How does a protein grip a surface that is both oily and charged? The target here, a DUF6894 family protein from Sphingomonas, offers hydrophobic side chains on a helix and neighbouring strands, bordered by acidic residues. A binder has to cover the first kind without stranding the second away from water.

The target sequence, possibly one domain of the protein: MQRYFVNLTEHGLRITDDDGFLASGLEAARQMAVAGAREMMAADIVNGKLCLSTLIEILDENRIVLDRARFKDLIHVSGG

The starting binder, a nanobody: QVQLQESGGGLVQAGGSLRLSCAASGQTSGIRTMGWFRQAPGKEREFVALISWSRGSTYYADSVQGRFTISRDNAETTVYLQMNSLKPEDTAVYYCAAAFFGVSPKSRRGLYWGQGTQVTVSS

The predicted pose of the binder on its target:
Amino acid sequence: MQRYFVNLTEHGLRITDDDGFLASGLEAARQMAVAGAREMMAADIVNGKLCLSTLIEILDENRIVLDRARFKDLIHVSGG
Amino acid sequence: QVQLQESGGGLVQAGGSLRLSCAASGQTSGIRTMGWFRQAPGKEREFVALISWSRGSTYYADSVQGRFTISRDNAETTVYLQMNSLKPEDTAVYYCAAAFFGVSPKSRRGLYWGQGTQVTVSS
């Protein structure tokens, strides 16, 4: 188990993850971060909004960025 | 999906105590933070307490500091709110909340809400 952090950036404002979480590796940490991002998008949609440019960053225990994803990369949007 | 079920609300006299519970079910893996908000009639829903899952860091609203204690059950994805020295102004519907991101009492980003439980404190 290793400690990972997930930071968010939305409209230039960074929200840092001070506590982090334990996962067995980067792939497990990514799945947790993706699940969180999708839950957040679902809550946003209930309130009539969605910001597809929101950025998540997964960091290791030394605060080194291991991966990045935007909300738009985590869902499929069709129509419109 | 995650579902949050509150319990433990009720009627209590001022100075008394209640303990609220909130059990999370469904897709609970990855929950980072759980806590409590409350809403009195005619008011906005307000922050009460949060606890982070990894380090157990706790955060309280000034109005409840020293009277309320948030805790968790590591095995069951359950959070508790022990409410002591209750006052009539604590009367509200108390909502359990969960988030898949870190603790942020000022940010409502990604909060998932329960149905609420009524707490009524009589004078």

Residues are numbered sequentially along each chain, not by an antibody scheme. Each step makes one or more swaps in the binder, starting from the current lead, the best design so far. All structures and changes in binding are predictions, not measurements.

## Step 1: Position 32

Arg32, in the binder's CDR1 loop, forms a salt bridge with target Asp17, hydrogen-bonds to the Gly20 backbone and rests against Phe21. Would you expect Arg32→Tyr to loosen the binder's hold?

Result: Yes, the predicted hold loosens, and the starting design stays. No reliable pose emerges, but losing a positive charge beside an acidic loop is a plausible cause.

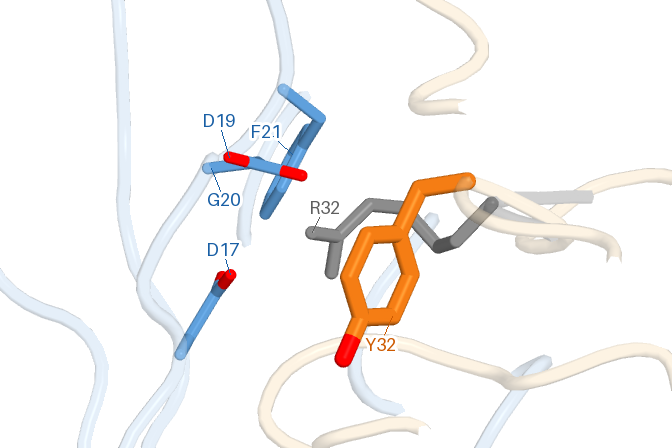
Arg32→Tyr near Asp17, Asp19, Gly20 and Phe21, with the old side chain gray, the new one orange and target residues blue. In every panel, a dashed line is a polar contact in that particular model; only those that persist from model to model count as bonds in the text.

## Step 2: CDR2 and CDR3 together

In CDR2, Ser57 hydrogen-bonds to target Asp19 and Tyr59 makes no lasting contact. In CDR3, Gly102 and Ser107 just graze target Asp17 and Ile15, respectively. Weaker or stronger: the binder with Ser57→Ala/Tyr59→Pro/Gly102→Pro/Ser107→Trp?

Result: Much stronger in the prediction, and all four swaps enter the current lead. Trp107 covers target Leu8, Ile15 and Met40, Pro102 sits against Asp17, and the binder's Gly110 gains a backbone hydrogen bond to Asp44. Ala57 and Pro59 make no steady contact. Burying oily surface and stiffening CDR3 may both help, though no swap is isolated.

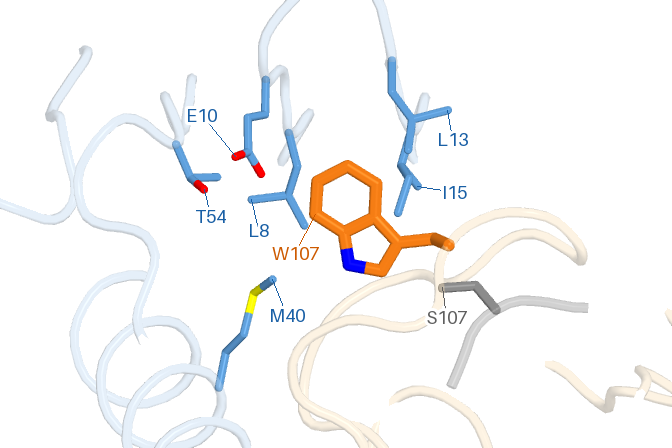
Ser107→Trp with target Leu8, Glu10, Leu13, Ile15, Met40 and Thr54.

## Step 3: Position 32 in a new setting

Arg32 still engages target Asp17, Gly20 and Phe21. Say we engineer Arg32→Tyr into this lead. Gain, loss, or no real change?

Result: A predicted loss, so arginine stays. Tyrosine reaches all three partners, but its link to Asp17 is only a hydrogen bond, which suggests that the charge matters. The binder's Ser54 also trades target Arg3 for the Gly20 backbone, and its Phe100 leaves Gly36.

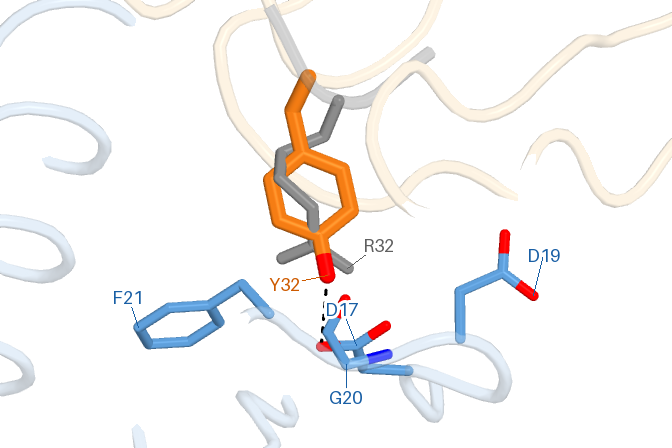
Arg32→Tyr beside target Asp17, Asp19, Gly20 and Phe21.

## Step 4: Positions 52, 100, 101 and 104

Ser52 lies against target Asp19. In CDR3, Phe100 lies on target Gly36 and Glu39, Phe101 touches Leu8 and Met40, and Ser104 brushes Ile15. Does Ser52→Leu/Phe100→Leu/Phe101→Leu/Ser104→Glu weaken the interaction?

Result: Yes, the predicted interaction weakens greatly, and the swaps are dropped. With four changes and no dependable pose, the cause cannot be assigned.

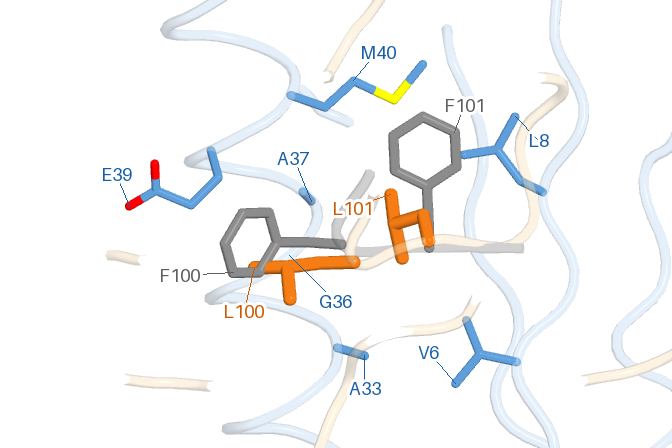
Phe100→Leu and Phe101→Leu with target Val6, Leu8, Gly36, Glu39 and Met40.

## Step 5: Positions 32, 101, 102 and 111

Arg32 and Pro102 both meet target Asp17, Phe101 touches Leu8 and Met40, and Leu111 skims Ala43 and Asn47. Would Arg32→Lys/Phe101→Ala/Pro102→Ala/Leu111→Glu change how the binder holds the target?

Result: Yes, it is predicted to bind far more weakly, with no clear pose, and the lead stands. The alanines give up packing and the glutamate brings acid toward an acidic surface, so several causes are possible.

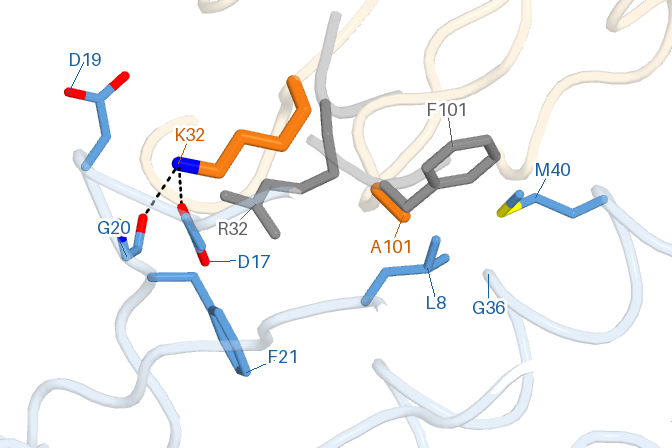
Phe101→Ala and Arg32→Lys with target Leu8, Asp17, Phe21 and Met40.

## Step 6: Positions 101 and 102

Phe101 contacts target Leu8 and Met40, while Pro102 rests on Asp17. Would you expect Phe101→Leu/Pro102→Gly to loosen the hold?

Result: Yes, the modelled hold loosens sharply, no pose is trustworthy, and the pair is discarded. Leucine reshapes a contact and glycine frees the backbone, and this step alone cannot separate the two effects.

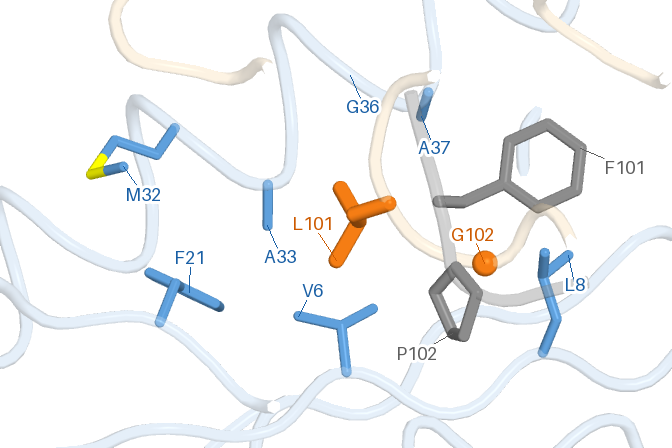
Phe101→Leu and Pro102→Gly with target Val6, Leu8, Phe21, Gly36 and Ala37.

## Step 7: Positions 54, 55, 111 and 112

Ser54 hydrogen-bonds to target Arg3, and Arg55 lies against Asp19 and the like-charged Arg3. Leu111 skims target Ala43 and Asn47, while Tyr112 hydrogen-bonds to Glu39 and covers Ala43. Weaker or stronger: the binder with Ser54→Asp/Arg55→Glu/Leu111→Val/Tyr112→Ser?

Result: Far weaker by prediction, with no settled pose, so none is kept. The new acids might suit target Arg3, but they could also repel the loop around Asp19. Losing the Tyr112 ring is another suspect.

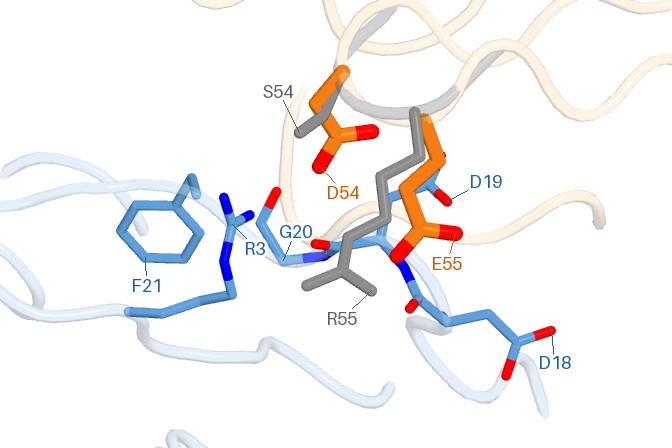
Arg55→Glu and Ser54→Asp laid onto the earlier pose, near target Arg3, Asp18 and Asp19.

## Step 8: Position 101

Phe101 still meets target Leu8 and Met40. Say we make only Phe101→Leu. Gain, loss, or no real change?

Result: A predicted gain, and Leu101 joins the current lead. It keeps both contacts and adds target Gly36 and Ala37, so the smaller, branched side chain seems to fit the helix better. The binder's Trp107 gains Glu10, while its Ser54 loses Arg3. Step 6 differs from this design only by Pro102→Gly, which points to the missing proline as the trouble there.

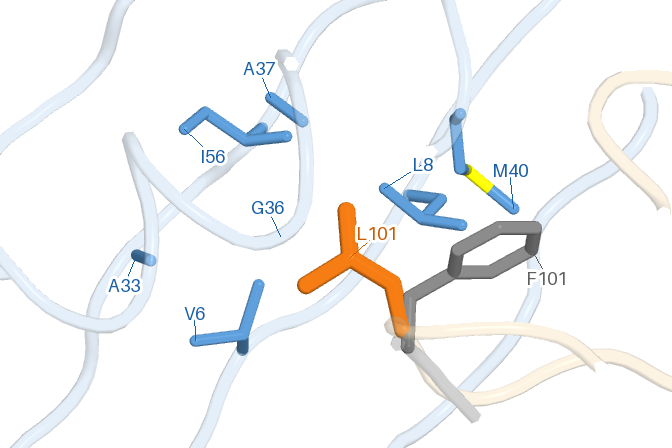
Phe101→Leu among target Val6, Leu8, Gly36, Ala37, Met40 and Ile56.

## Step 9: Positions 110 and 112

The Gly110 backbone hydrogen-bonds to target Asp44, and Tyr112 bonds to Glu39 while lying against it and Ala43. Does Gly110→Leu/Tyr112→Met weaken the interaction?

Result: Yes, severely in the prediction, leaving no credible pose, and the lead is unchanged. Leucine may crowd the backbone's approach to the helix, and methionine has no hydroxyl to offer Glu39.

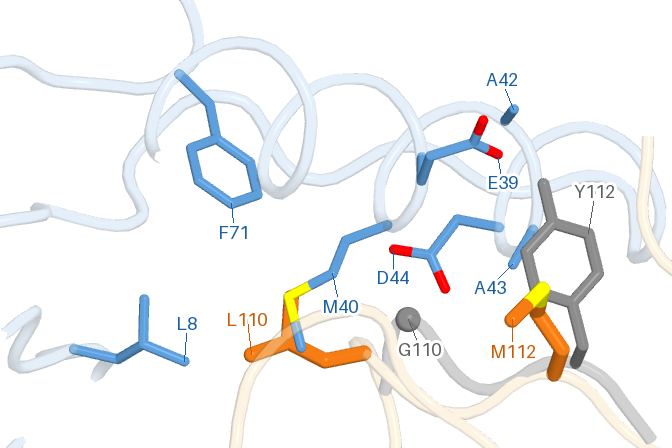
Gly110→Leu and Tyr112→Met laid onto the earlier pose, near target Glu39, Met40, Ala43 and Asp44.

## Step 10: Positions 101 and 112

Leu101 touches target Leu8, Gly36, Ala37 and Met40, and Tyr112 holds Glu39 and Ala43. Would Leu101→Phe/Tyr112→Met make any difference to binding?

Result: Yes, predicted binding is much weaker, and both swaps are set aside. Phe101 gives up target Gly36 and Ala37, and Met112 only grazes Glu39 and Ala43, without the hydrogen bond. The drop is larger than undoing step 8 would suggest, so tyrosine probably matters too.

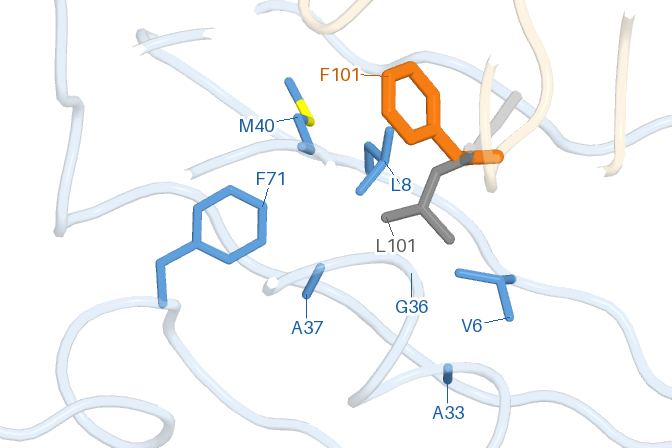
Leu101→Phe among target Leu8, Gly36, Ala37, Met40 and Phe71.

## Step 11: Position 100

Phe100 lies over target Gly36 and Glu39. Would you expect Phe100→Leu to loosen the hold?

Result: Yes, the predicted hold is far looser, with no convincing pose, and phenylalanine stays. Glycine leaves an open patch on a helix, which a flat ring may cover better than leucine can. This swap could also account for much of the loss in step 4.

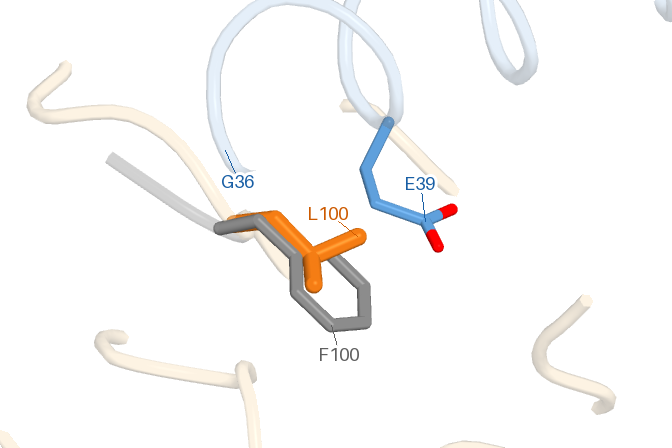
Phe100→Leu laid onto the earlier pose, beside target Gly36 and Glu39.

## Step 12: Position 110

Gly110 meets target Asp44 through a backbone hydrogen bond. Weaker or stronger: the binder with Gly110→Arg?

Result: Much weaker as modelled, with no reliable pose, so glycine remains. Even a charge complementary to Asp44 does not pay off. Together with step 9, this suggests that the position lacks room for a large side chain or needs a backbone shape that favors glycine.

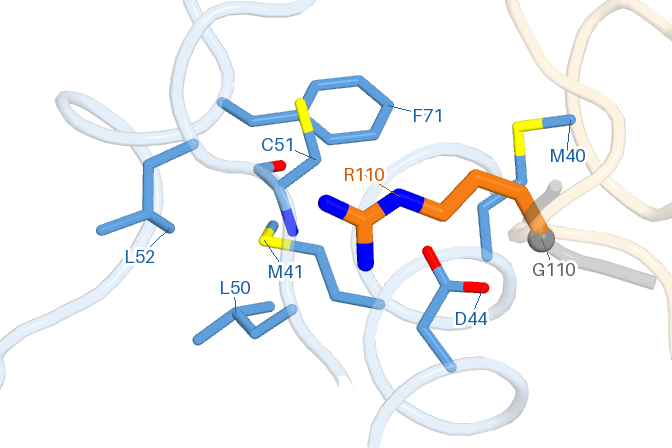
Gly110→Arg laid onto the earlier pose, near target Met40, Asp44, Cys51 and Phe71.

## Step 13: Position 59

Pro59 has no lasting contact with the target. Say we restore the original residue with Pro59→Tyr. Gain, loss, or no real change?

Result: A predicted gain, and Tyr59 returns to the current lead. It only brushes target Asp18, too little to explain the result. Elsewhere, the binder's Arg32 settles against Gly20 and Phe21 and its Ser52 against Asp19, while Trp107 loses Glu10. Removing proline may let the strand beside CDR2 sit more naturally.

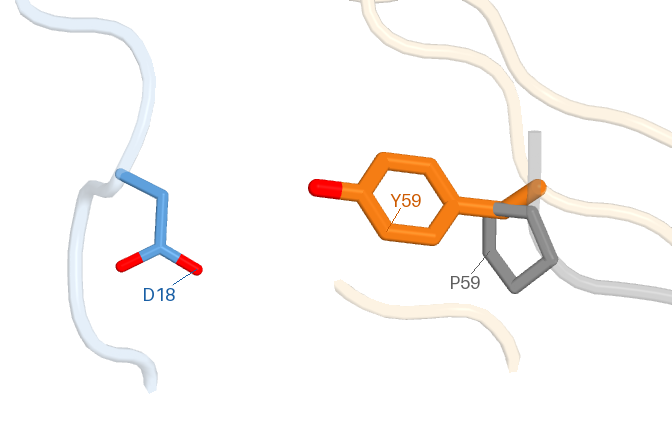
Pro59→Tyr near target Asp18.

## Step 14: Another side chain at 100

Phe100 continues to cover target Gly36 and Glu39. Does Phe100→Ile weaken the interaction?

Result: Yes, the computed interaction weakens greatly, the pose is uncertain, and the swap is dropped. Isoleucine and leucine are both oily, so the position seems to need the ring's size or flatness as well.

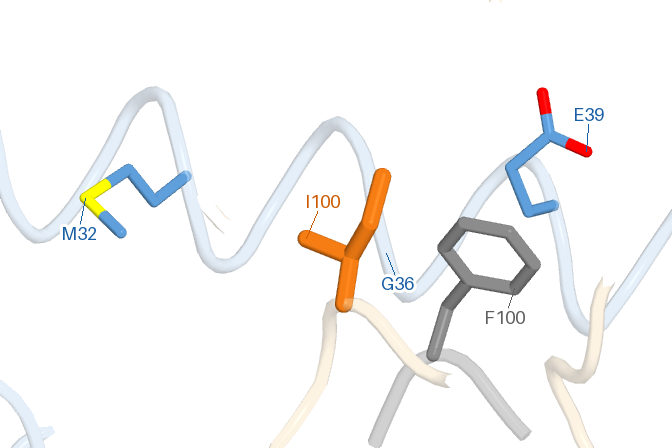
Phe100→Ile with target Met32, Gly36 and Glu39.

## Step 15: All three loops

Gln27, in CDR1, grazes target Glu39, and Ser54 hydrogen-bonds to Arg3 and Asp19. Phe100 covers target Gly36 and Glu39, and Trp107 spans Leu8, Leu13, Ile15 and Met40. Would Gln27→Thr/Ser54→Asn/Phe100→Lys/Trp107→Glu alter binding?

Result: Yes, it is predicted to be far weaker, and the lead stands. Thr27 makes no steady contact, Asn54 bonds to target Asp19 and Gly20, and Lys100 forms a salt bridge with Glu39. Glu107, however, keeps only Leu13 and sits near the like-charged Glu10. The new polar bonds apparently cannot offset that repulsion and the loss of two rings.

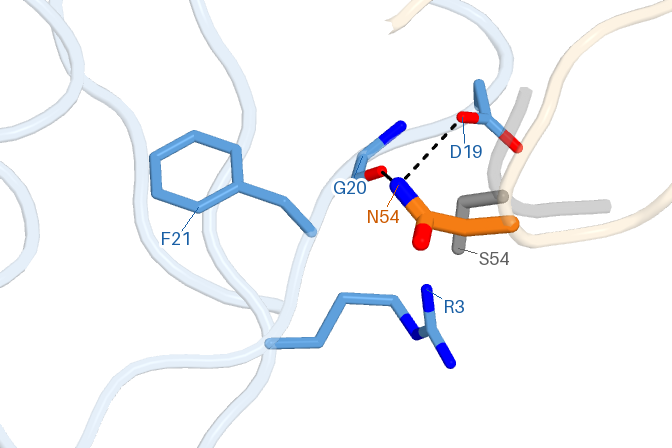
Ser54→Asn with target Arg3, Asp19, Gly20 and Phe21.

## Step 16: Positions 54 and 111

Ser54 bonds to target Arg3 and, through its backbone, to Asp19. Leu111 hardly reaches target Ala43 and Asn47. Would you expect Ser54→His/Leu111→Tyr to loosen the hold?

Result: No, the predicted hold tightens, and both swaps enter the current lead. His54 loses target Arg3 but keeps the backbone bond and leans on Asp19, while the Tyr111 backbone bonds to Asn47. The binder's Arg32 adds a salt bridge to Asp19, its Ser104 meets Ile15, and its Trp107 regains Glu10. Both edges of the interface may be better seated, but neither swap can be credited alone.

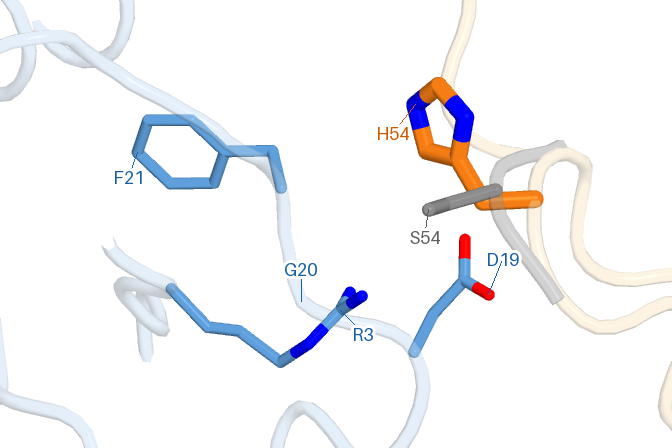
Ser54→His with target Arg3, Asp19, Gly20 and Phe21.

## Step 17: Another side chain at 32

Arg32 now pairs with both target Asp17 and Asp19 and bonds to the Gly20 backbone. Weaker or stronger: the binder with Arg32→Gly?

Result: Far weaker in the prediction, with no dependable pose, so arginine stays. Glycine offers neither the charge nor the reach that this acidic loop appears to need.

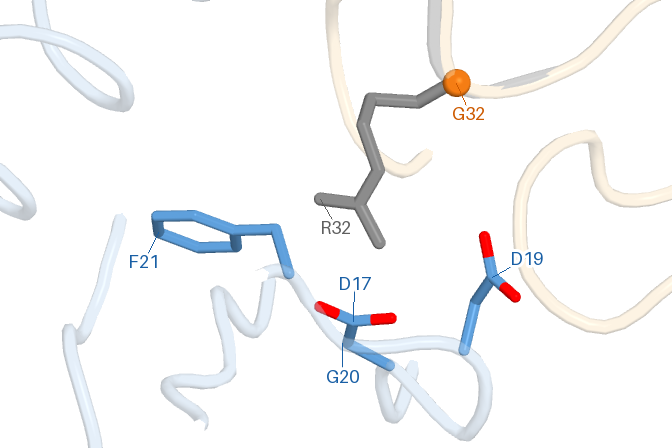
Arg32→Gly laid onto the earlier pose, near target Asp17, Asp19, Gly20 and Phe21.

## Step 18: Positions 101 and 111

Leu101 nestles among target Leu8, Gly36, Ala37, Met40 and Phe71, and the Tyr111 backbone bonds to Asn47. Say we engineer in Leu101→Asp/Tyr111→Asp. Gain, loss, or no real change?

Result: A large predicted loss, with no clear pose, and neither swap is kept. Burying a charge in an oily pocket is probably costly, though Asp111 may contribute too.

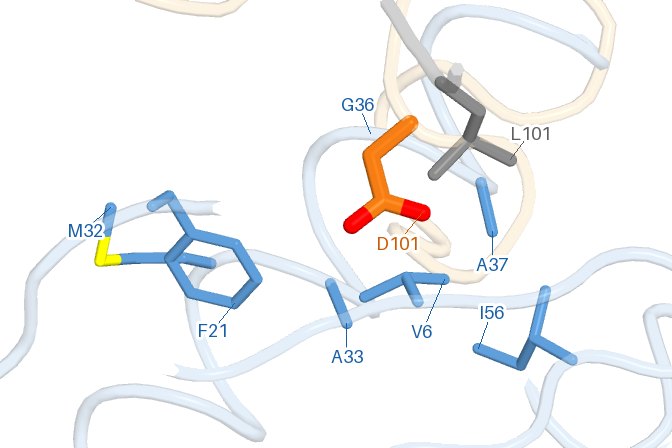
Leu101→Asp laid onto the earlier pose, among target Val6, Phe21, Gly36, Ala37 and Ile56.

## What this target asks of a binder

The best design comes from step 16. It carries Ser54→His/Ser57→Ala/Phe101→Leu/Gly102→Pro/Ser107→Trp/Leu111→Tyr and is predicted to bind far better than the start, with a confidently modelled interface.

Its sequence: QVQLQESGGGLVQAGGSLRLSCAASGQTSGIRTMGWFRQAPGKEREFVALISWHRGATYYADSVQGRFTISRDNAETTVYLQMNSLKPEDTAVYYCAAAFLPVSPKWRRGYYWGQGTQVTVSS

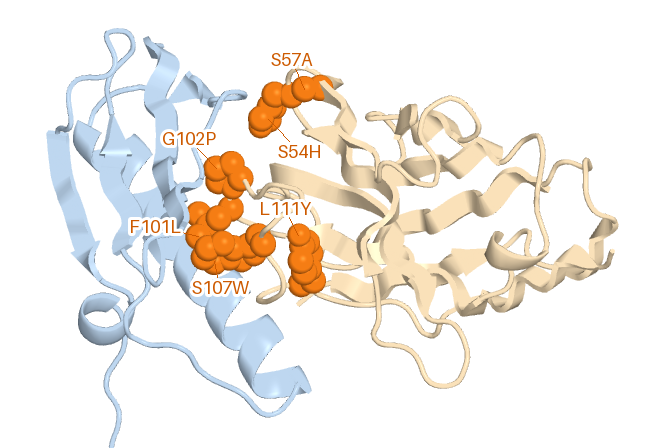
The final complex, with the target pale blue, the binder pale orange and side chains that differ from the start as orange spheres.

At the oily centre, the predictions favor a binder with leucine at 101, proline at 102 and an aromatic ring at 100 over the target's Gly36. Tryptophan at 107 spreads across target Leu8, Leu13, Ile15 and Met40, though it is never tested alone.

Around the rim, they favor partners for the target's acids. The binder's Arg32 pairs with Asp17 and Asp19, its CDR2 residues 52 to 55 gather around Asp19, and its Tyr112 bonds to Glu39. Its Arg109, never varied, bridges Glu10 and Asp44. Backbone bonds from Gly110 and Tyr111 reach target Asp44 and Asn47.

The predictions argue against removing the charge at binder position 32, replacing the ring at 100 with an aliphatic chain, or putting proline at 59, glycine at 102 or bulk at 110. New acidic side chains also look unwise: every design that adds one fares far worse, although each carries other swaps as well.